The target is an LGFP repeat-containing protein from Cellulosimicrobium.

Target sequence: ACAQRFERGTLTYRPGTPTVYVIGALHTAWQKEGAESGAFGFPTGAERRSGSHTLQDFERGVLVFTPQATVLRLRTEIAQAWRTNQARLGFPLADEVRVGTDRSQRFERGSVVVRANGSVVISAP

The binder is a helical minibinder of 63 residues.

Starting sequence: QTYGELADEYAEEIDNLPLSYEERREYLDKIQVDIIKAKSEGKSSKKLEKVYIRVAKEVLSAQ

Computed backbone of the complex, before any changes:
């Protein structure tokens, strides 16, 4: 797998998955996290529109470009929980925060908490 | 029509039309769908991939 940098973004090559690119605000946020060598790893798909948000999936998370022109980060277990509960939860409102030994992230209609033991708790209607 | 012939058609359209930045990205999306389809059918996607990569580099290098 490799990445090729350009003025406006990065083109990525991964065996067994499609070649895709990262561009714009998602690219800026991804680079700040260390790009393919960072917390999120390589993109696993093209950017996609979801309502008023633009998303891109990565090996270890999802980057979300909001209508307020900000980028929010869904990491690891929280990203996984959100993918299967998106309709219940809505979009993220802020990046995750630490609450004691837990990781907590707020969504439009609920929250996701990852406990120290790895259990994932979803609070939504 | 083979996926190689489809790739040639994409390249011809892209090279001969005055496409905007956004229109080039739309072509990239279409080509990606066809790459995935070719692979799922066990058919060569090589020519489609070449066109995709060339146009993606143009988009990523554009002002």
């Amino acid at each position: 797998a490799c990445a090729q940098r350009f003025e406006r973004g990065t083109l990525t090559y991964r065996p067994g998955t499609p070649t895709v690119y990262v561009i714009g605000a998602l690219h800026t946020a991804w680079q700040k996290e260390g790009a393919e060598s960072g917390a999120f790893g390589f993109p696993t798909g093209a950017e996609r529109r979801s309502g008023s948000h633009t998303l891109q999936d990565f090996e270890r998370g999802v980057l979300v470009f909001t209508p307020q022109a900000t980028v929010l980060r869904l990491r690891t277990e929280i990203a996984q929980a959100w993918r299967t509960n998106q309709a219940r939860l809505g979009f993220p409102l802020a990046d995750e925060v630490r609450v004691g030994t837990d990781r907590s992230q707020r969504f439009e209609r609920g929250s996701v908490v990852v406990r120290a033991n790895g259990s994932v708790v979803i609070s939504a209607p | 029509q083979t996926y190689g012939e489809l790739a040639d058609e994409y390249a011809e359209e892209i090279d001969n039309l005055p496409l905007s930045y956004e229109e080039r990205r739309e072509y990239l999306d279409k080509i990606q769908v066809d790459i995935i389809k070719a692979k799922s059918e066990g058919k060569s996607s090589k020519k489609l991939e070449k066109v995709y990569i060339r146009v993606a580099k143009e988009v990523l290098s554009a002002q």

The site on the target combines strand residues, including Phe6, Leu11 and Tyr21, with loop residues such as Arg8, Pro18, Thr19, Ile23 and Glu47. The binder faces it with its second and third helices. All structures and binding effects described here are computed, not measured.

Each round edits the template, meaning the best design so far, and is compared with it. Edits always name binder residues. Both chains start with a tyrosine at position 21, so these are identified by chain.

Problem: Round 1 tries L28F+Q32V+L60W. Binder Leu28 rests on target Tyr21, and binder Gln32 hydrogen-bonds to the backbone of target Thr19. Binder Leu60 sits among target Phe6, Gly9, Leu11, Tyr21 and Ile23, its backbone bonded to that of Arg8. What do these hydrophobic replacements do?

Solution: The variant is predicted to bind far worse, and the template stays. No reliable bound arrangement emerges. Tryptophan may be too large for the leucine's space, though the lost glutamine bond or the added phenylalanine could also matter.

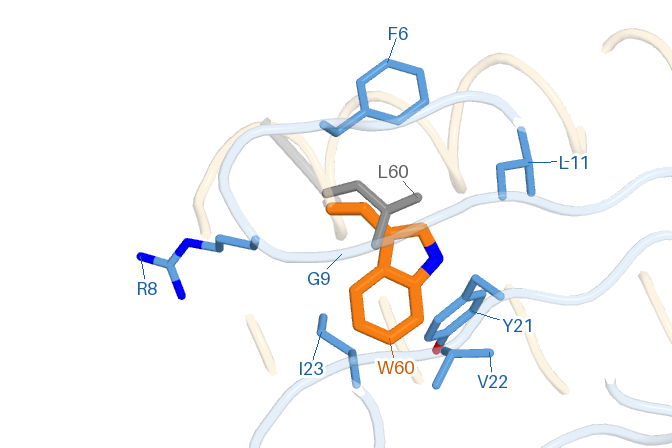
L60W beside target Phe6, Leu11, Tyr21 and Ile23, with the old side chain gray, the new one orange and target residues blue. The close-ups each come from a single predicted structure, whose polar contacts are dashed; only those that persist from model to model count as bonds in the text.

Problem: Binder Ala56 grazes target Leu11, while binder Lys57 lies against target Phe6 and Leu11. How does A56W+K57F fare in round 2?

Solution: It is a far poorer predicted binder and cannot be placed with confidence. Although this patch is hydrophobic, two new rings may crowd the third helix away from it.

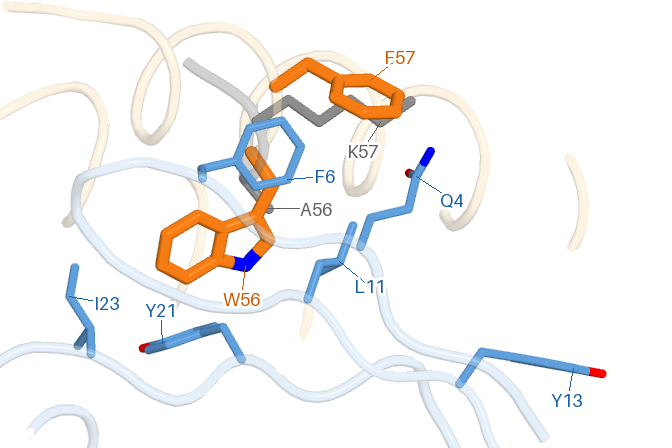
A56W+K57F near target Phe6, Leu11, Tyr13 and Tyr21.

Problem: Round 3 makes Q32F+L60Y+S61V. Binder Gln32 bonds to target Thr19, Leu60 occupies the hydrophobic patch, and binder Ser61 lightly contacts target Phe6 and Glu7. What follows?

Solution: Predicted binding is far worse, with no dependable model of the complex. Tyrosine may bring too much bulk and polarity to position 60, but the three edits cannot be separated.

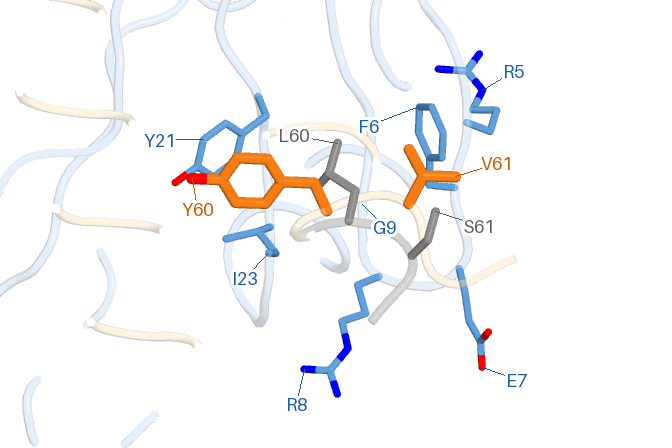
L60Y+S61V with target Phe6, Glu7, Arg8 and Tyr21.

Problem: Binder Tyr52 lies across target Thr19 and Tyr21, and binder Val59 brushes target Arg8 and Ile23. What is the effect of Y52N+V59D in round 4?

Solution: This design is predicted to bind far worse, and its placement is uncertain. Asparagine probably cannot cover the surface that the ring does, and aspartate may be costly beside target Ile23 despite the nearby arginine.

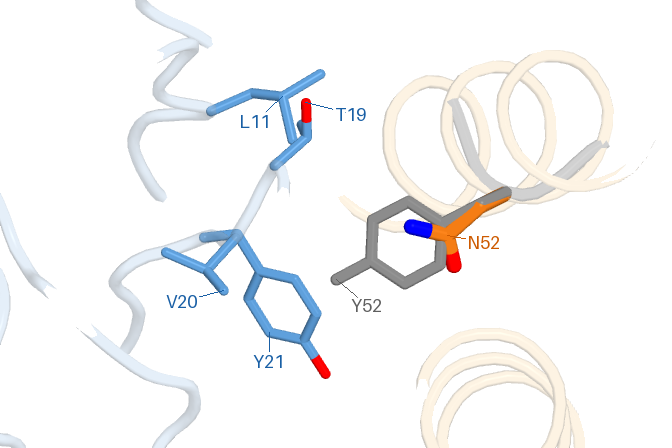
Y52N opposite target Thr19, Val20 and Tyr21.

Problem: Round 5 introduces two positive charges with L60K+Q63R. Binder Leu60 fills the hydrophobic patch, and the terminal Gln63 makes a backbone hydrogen bond with target Arg8. How does the design respond?

Solution: It becomes a far poorer predicted binder, without a trustworthy bound structure. Burying lysine among nonpolar groups is a likely cost, and target Arg8 may repel either new charge.

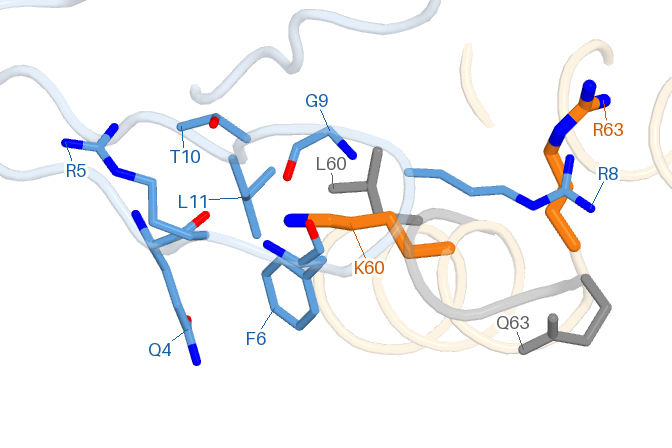
L60K+Q63R near target Phe6, Arg8 and Leu11.

Problem: Round 6 applies Q32N+K39M to the second helix. Binder Gln32 bonds to the backbone of target Thr19, and binder Lys39 just reaches target Thr17. What results?

Solution: The variant is predicted to bind better, and both edits enter the template. Asn32 gives up the hydrogen bond and only skims the target, while Met39 settles against target Thr17 and Pro18. Binder Ile35, Tyr52 and Ile53 gain packing on target Pro18, Val20 and Thr19, respectively. The shorter amide and the nonpolar methionine may together let this loop sit closer.

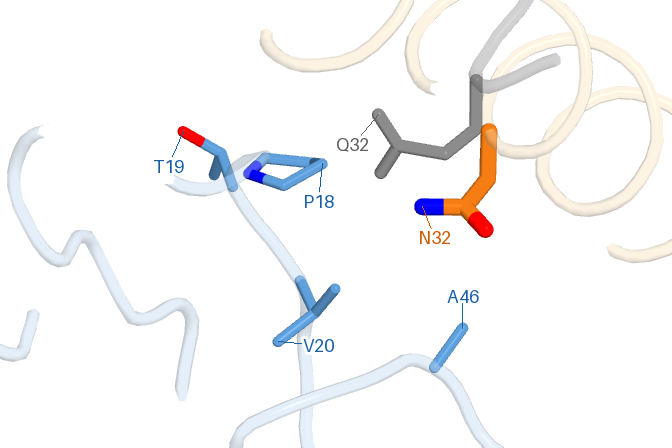
Q32N with target Pro18, Thr19, Val20 and Ala46.

Problem: Binder Tyr21 now grazes target Arg8 and Ile23, and binder Asn32 skims target Pro18, Thr19, Val20 and Ala46. What does Y21L+N32Q do in round 7?

Solution: Binding is predicted to be far worse, and no clear docking emerges. Restoring the longer glutamine may disturb the fit against the loop, although the leucine could share the blame.

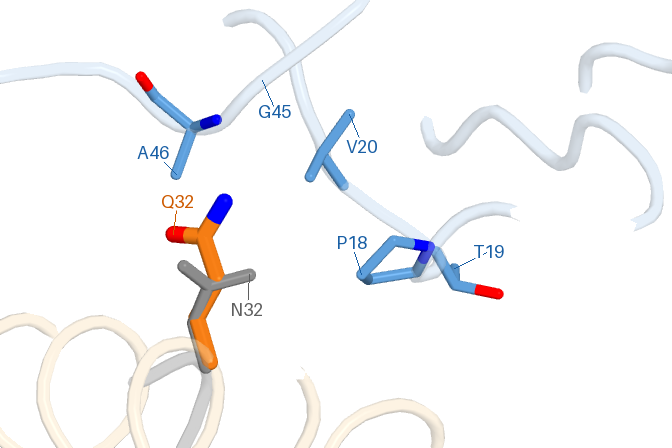
N32Q beside target Pro18, Thr19, Val20 and Ala46.

Problem: Round 8 tests R25L+A56I. Binder Arg25 hydrogen-bonds to target Tyr21 and forms a salt bridge with target Glu47, while binder Ala56 lightly meets target Leu11 and Tyr21. How does the pair compare?

Solution: It yields a far poorer predicted binder with no reliable placement. Leucine can make neither of arginine's polar links, and branched isoleucine may not fit where alanine does.

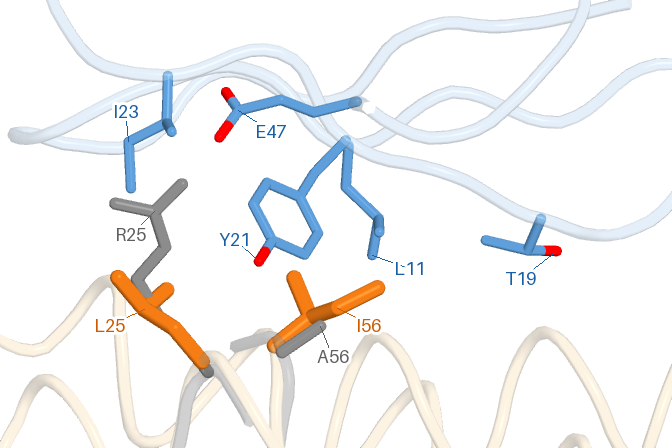
R25L+A56I with target Leu11, Tyr21, Ile23 and Glu47.

Problem: Binder Arg24 has no lasting contact with the target, and Ala62, in the binder's tail, rests on target Glu7. What comes of R24K+A62G in round 9?

Solution: The result is a better predicted binder, and both edits are carried forward. Lys24 also lacks a steady partner, Gly62 only brushes target Arg8, and binder Ile53 loses its packing on target Thr19. These contacts do not explain the gain.

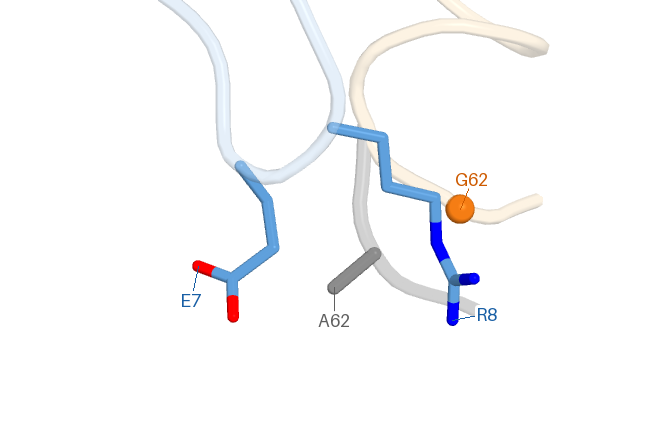
A62G next to target Glu7 and Arg8.

Problem: Round 10 combines L17K+V59I+S61T. Leu17, in a binder loop, makes no steady target contact. Binder Val59 grazes target Arg8 and Ile23, and binder Ser61 grazes target Phe6, Glu7 and Arg8. What happens?

Solution: The design is predicted to bind far worse, and the complex is too uncertain to interpret. One possibility is that Leu17 or Val59 helps hold the binder's own helices in position.

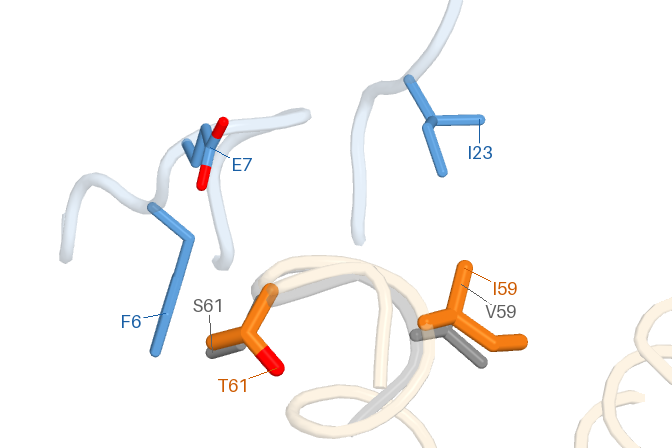
V59I+S61T near target Phe6, Glu7 and Ile23.

Problem: Binder Arg25 links target Tyr21 and Glu47, and binder Gly62 brushes target Arg8. How does R25L+G62A perform in round 11?

Solution: It is a far poorer predicted binder. Leu25 lies against target Tyr21 and Ile23, but both polar links are gone. Binder Tyr21 and Met39 lose packing on target Ile23 and Thr17, respectively, and binder Glu49 loses a hydrogen bond to target Thr19. Nonpolar contact seems a poor substitute for arginine's bonds, though restoring Ala62 may also hurt.

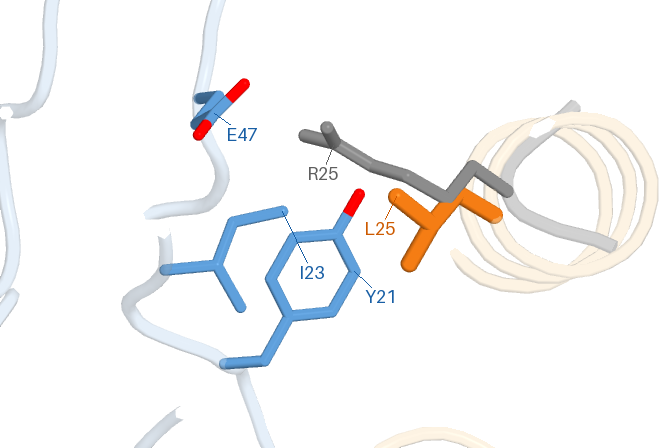
R25L facing target Tyr21, Ile23 and Glu47.

Problem: Round 12 makes E49N+V59I in the third helix. Binder Glu49 hydrogen-bonds to target Thr19, and binder Val59 skims target Arg8 and Ile23. What changes?

Solution: Predicted binding is worse, so the template stands. Asn49 only grazes target Thr19, while Ile59 keeps valine's light contacts. The likeliest cost is the lost hydrogen bond, perhaps because asparagine is too short.

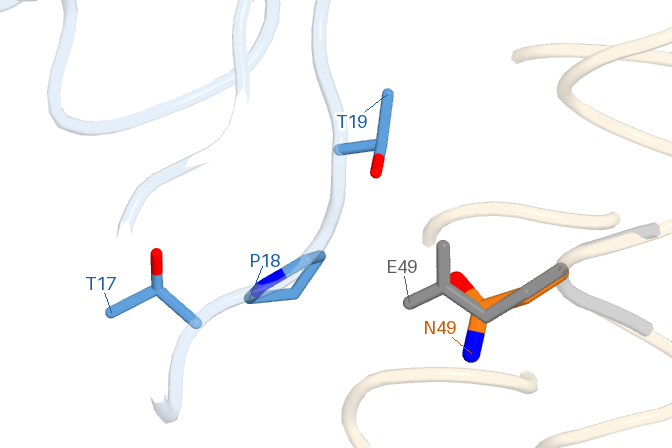
E49N with target Thr17, Pro18 and Thr19.

Problem: Binder Leu28 leans on target Tyr21, and binder Asn32 lightly meets the target around Thr19. Where does L28Y+N32S lead in round 13?

Solution: It leads to a far poorer predicted binder with no convincing bound arrangement. As in round 1, a ring at position 28 may crowd target Tyr21, but both rounds also alter position 32.

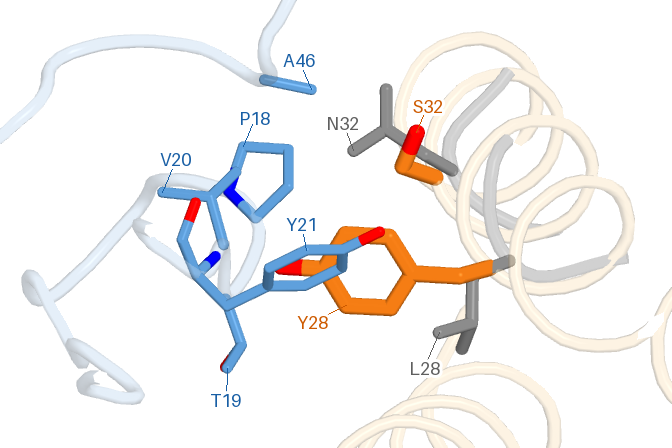
L28Y+N32S near target Pro18, Thr19, Val20 and Tyr21.

Problem: Round 14 tries M39Y+Y52D. Binder Met39 covers target Gly16, Thr17 and Pro18, and binder Tyr52 covers target Thr19, Val20 and Tyr21. What is the outcome?

Solution: The variant is predicted to bind far worse and cannot be docked reliably. Aspartate probably leaves a gap and a partly buried charge where the ring sits, and tyrosine may follow the loop less easily than flexible methionine.

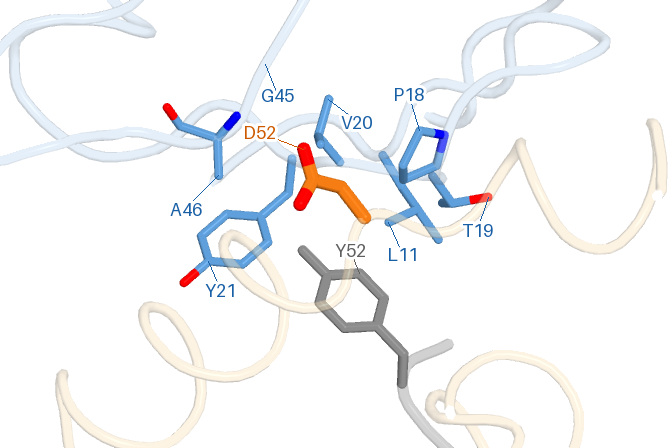
Y52D opposite target Thr19, Val20 and Tyr21.

Problem: Round 15 brings R25H+N32L+E49T. Binder Arg25 bonds to target Tyr21 and Glu47, binder Asn32 skims the stretch around target Thr19, and binder Glu49 bonds to that threonine. How does this set fare?

Solution: Predicted binding is far worse, and the binder's position is unresolved. Histidine and threonine are shorter than the residues they replace, and histidine is mostly uncharged, so several polar links may disappear at once.

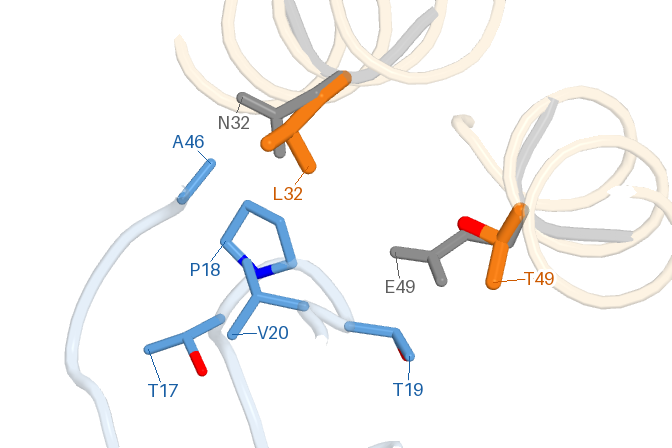
N32L+E49T with target Thr17, Pro18, Thr19 and Val20.

Problem: Round 16 brings Y21V+E22D+S61T. Binder Tyr21 rests on target Ile23, binder Glu22 has no steady target partner, and binder Ser61 brushes target Phe6, Glu7 and Arg8. What do these edits do?

Solution: This design is predicted to bind better and becomes the template. Thr61 presses on target Phe6, while binder Val21 and Asp22 make no lasting contact. Binder Ile53 regains target Thr19, and binder Leu60 loses a backbone bond to target Glu7. Threonine's extra methyl group plausibly suits the phenyl ring, but S61T also appears in the far poorer variant of round 10, so the accompanying edits evidently matter.

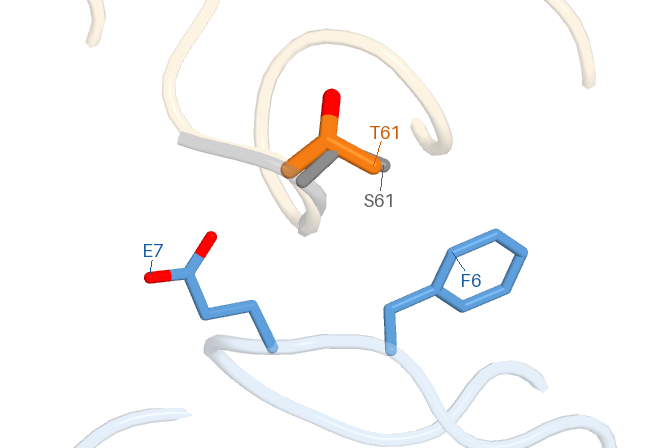
S61T beside target Phe6 and Glu7.

Problem: Binder Ala56 grazes target Leu11 and Tyr21, and binder Leu60 still fills the patch between target Phe6 and Ile23. What happens when round 17 shrinks both with A56G+L60S?

Solution: A far poorer predicted binder results, with no dependable complex. Serine likely leaves the hydrophobic patch unfilled, and glycine may loosen the helix.

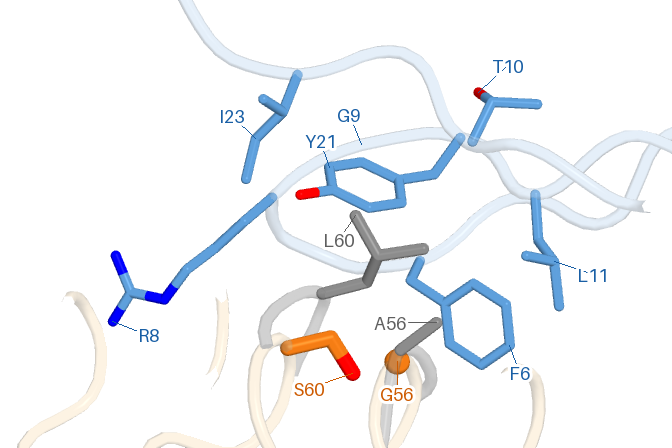
A56G+L60S with target Phe6, Leu11, Tyr21 and Ile23.

Problem: Round 18 tests L60F+G62A. Binder Leu60 contacts target Phe6, Gly9, Leu11, Tyr21 and Ile23, and binder Gly62 just reaches target Arg8. How do these nonpolar swaps compare?

Solution: The variant is predicted to bind far worse, and its placement is unreliable. A flat ring may fit the patch less well than branched leucine, although the return of Ala62 clouds the comparison.

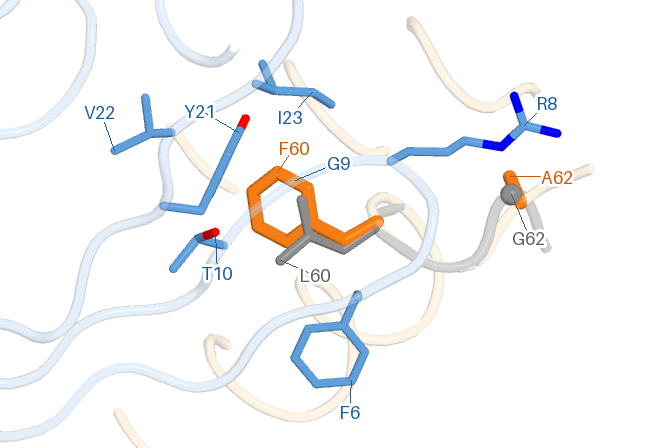
L60F+G62A near target Phe6, Arg8, Tyr21 and Ile23.

Problem: Binder Arg25 bonds to target Tyr21 and Glu47, and binder Tyr52 spans target Thr19, Val20 and Tyr21. What does R25Y+Y52M give in round 19?

Solution: It gives a far poorer predicted binder. Tyr25 lies on target Ile23 and Glu47 and hydrogen-bonds to the latter, while Met52 keeps target Thr19 and Tyr21 but not Val20. Binder Asn32 gains a hydrogen bond to target Tyr21, and binder Leu60 regains its backbone bond to target Glu7. However, binder Ile35, Met39 and Leu60 lose packing on target Pro18, Thr17 and Tyr21, respectively. The new bonds apparently cannot repay the lost salt bridge and packing.

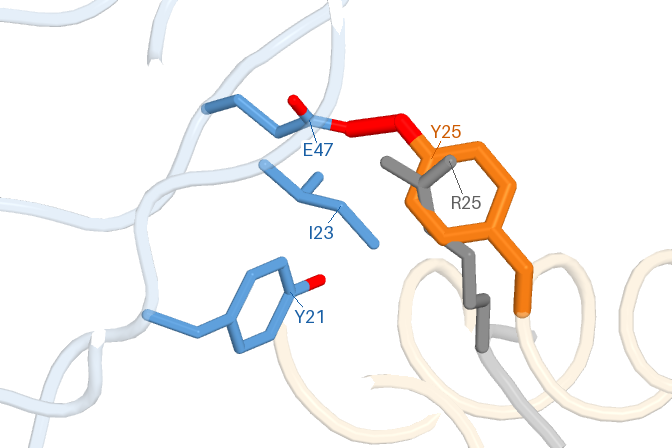
R25Y facing target Tyr21, Ile23 and Glu47.

The best design overall is the template from round 16, carrying Y21V+E22D+R24K+Q32N+K39M+S61T+A62G. It is predicted to bind far better than the starting design, and its interface is modelled with confidence.

Final sequence: QTYGELADEYAEEIDNLPLSVDEKREYLDKINVDIIKAMSEGKSSKKLEKVYIRVAKEVLTGQ

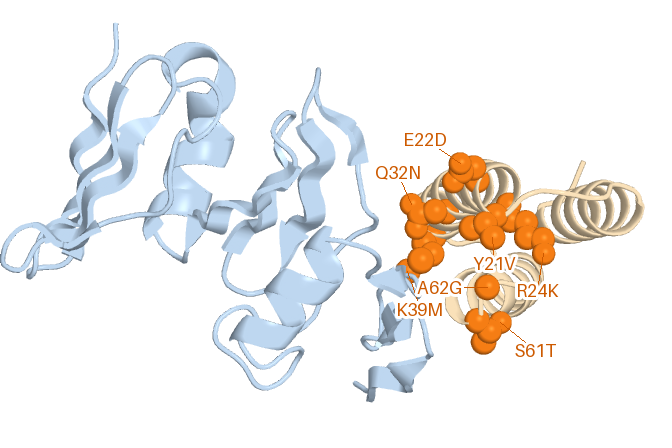
The final complex, with the target pale blue, the binder pale orange and side chains that differ from the start shown as orange spheres.

The predictions favor a binder with closely fitted hydrophobic side chains and a charged anchor. Binder Leu60 fills the patch formed by target Phe6, Gly9, Leu11, Tyr21 and Ile23, and pairs its backbone with target Arg8. Beside it, binder Lys57 and Thr61 cover target Phe6. Target Tyr21 is also met by a leucine at binder position 28, a broad tyrosine ring at 52 and a long, positive arginine at 25, which also reaches target Glu47. Along the target loop from Thr17 to Thr19, the favored arrangement is nonpolar Ile35, Met39 and Ile53 on the binder, with a compact asparagine at 32 and glutamate retained at 49.

The predictions disfavor designs that put an aromatic, charged or small polar residue at binder position 60, replace Arg25, Tyr52 or Ala56, or add rings at 28 or 57. Every round changes several residues together, so these preferences are inferences from combinations, strongest where different edits at one position agree.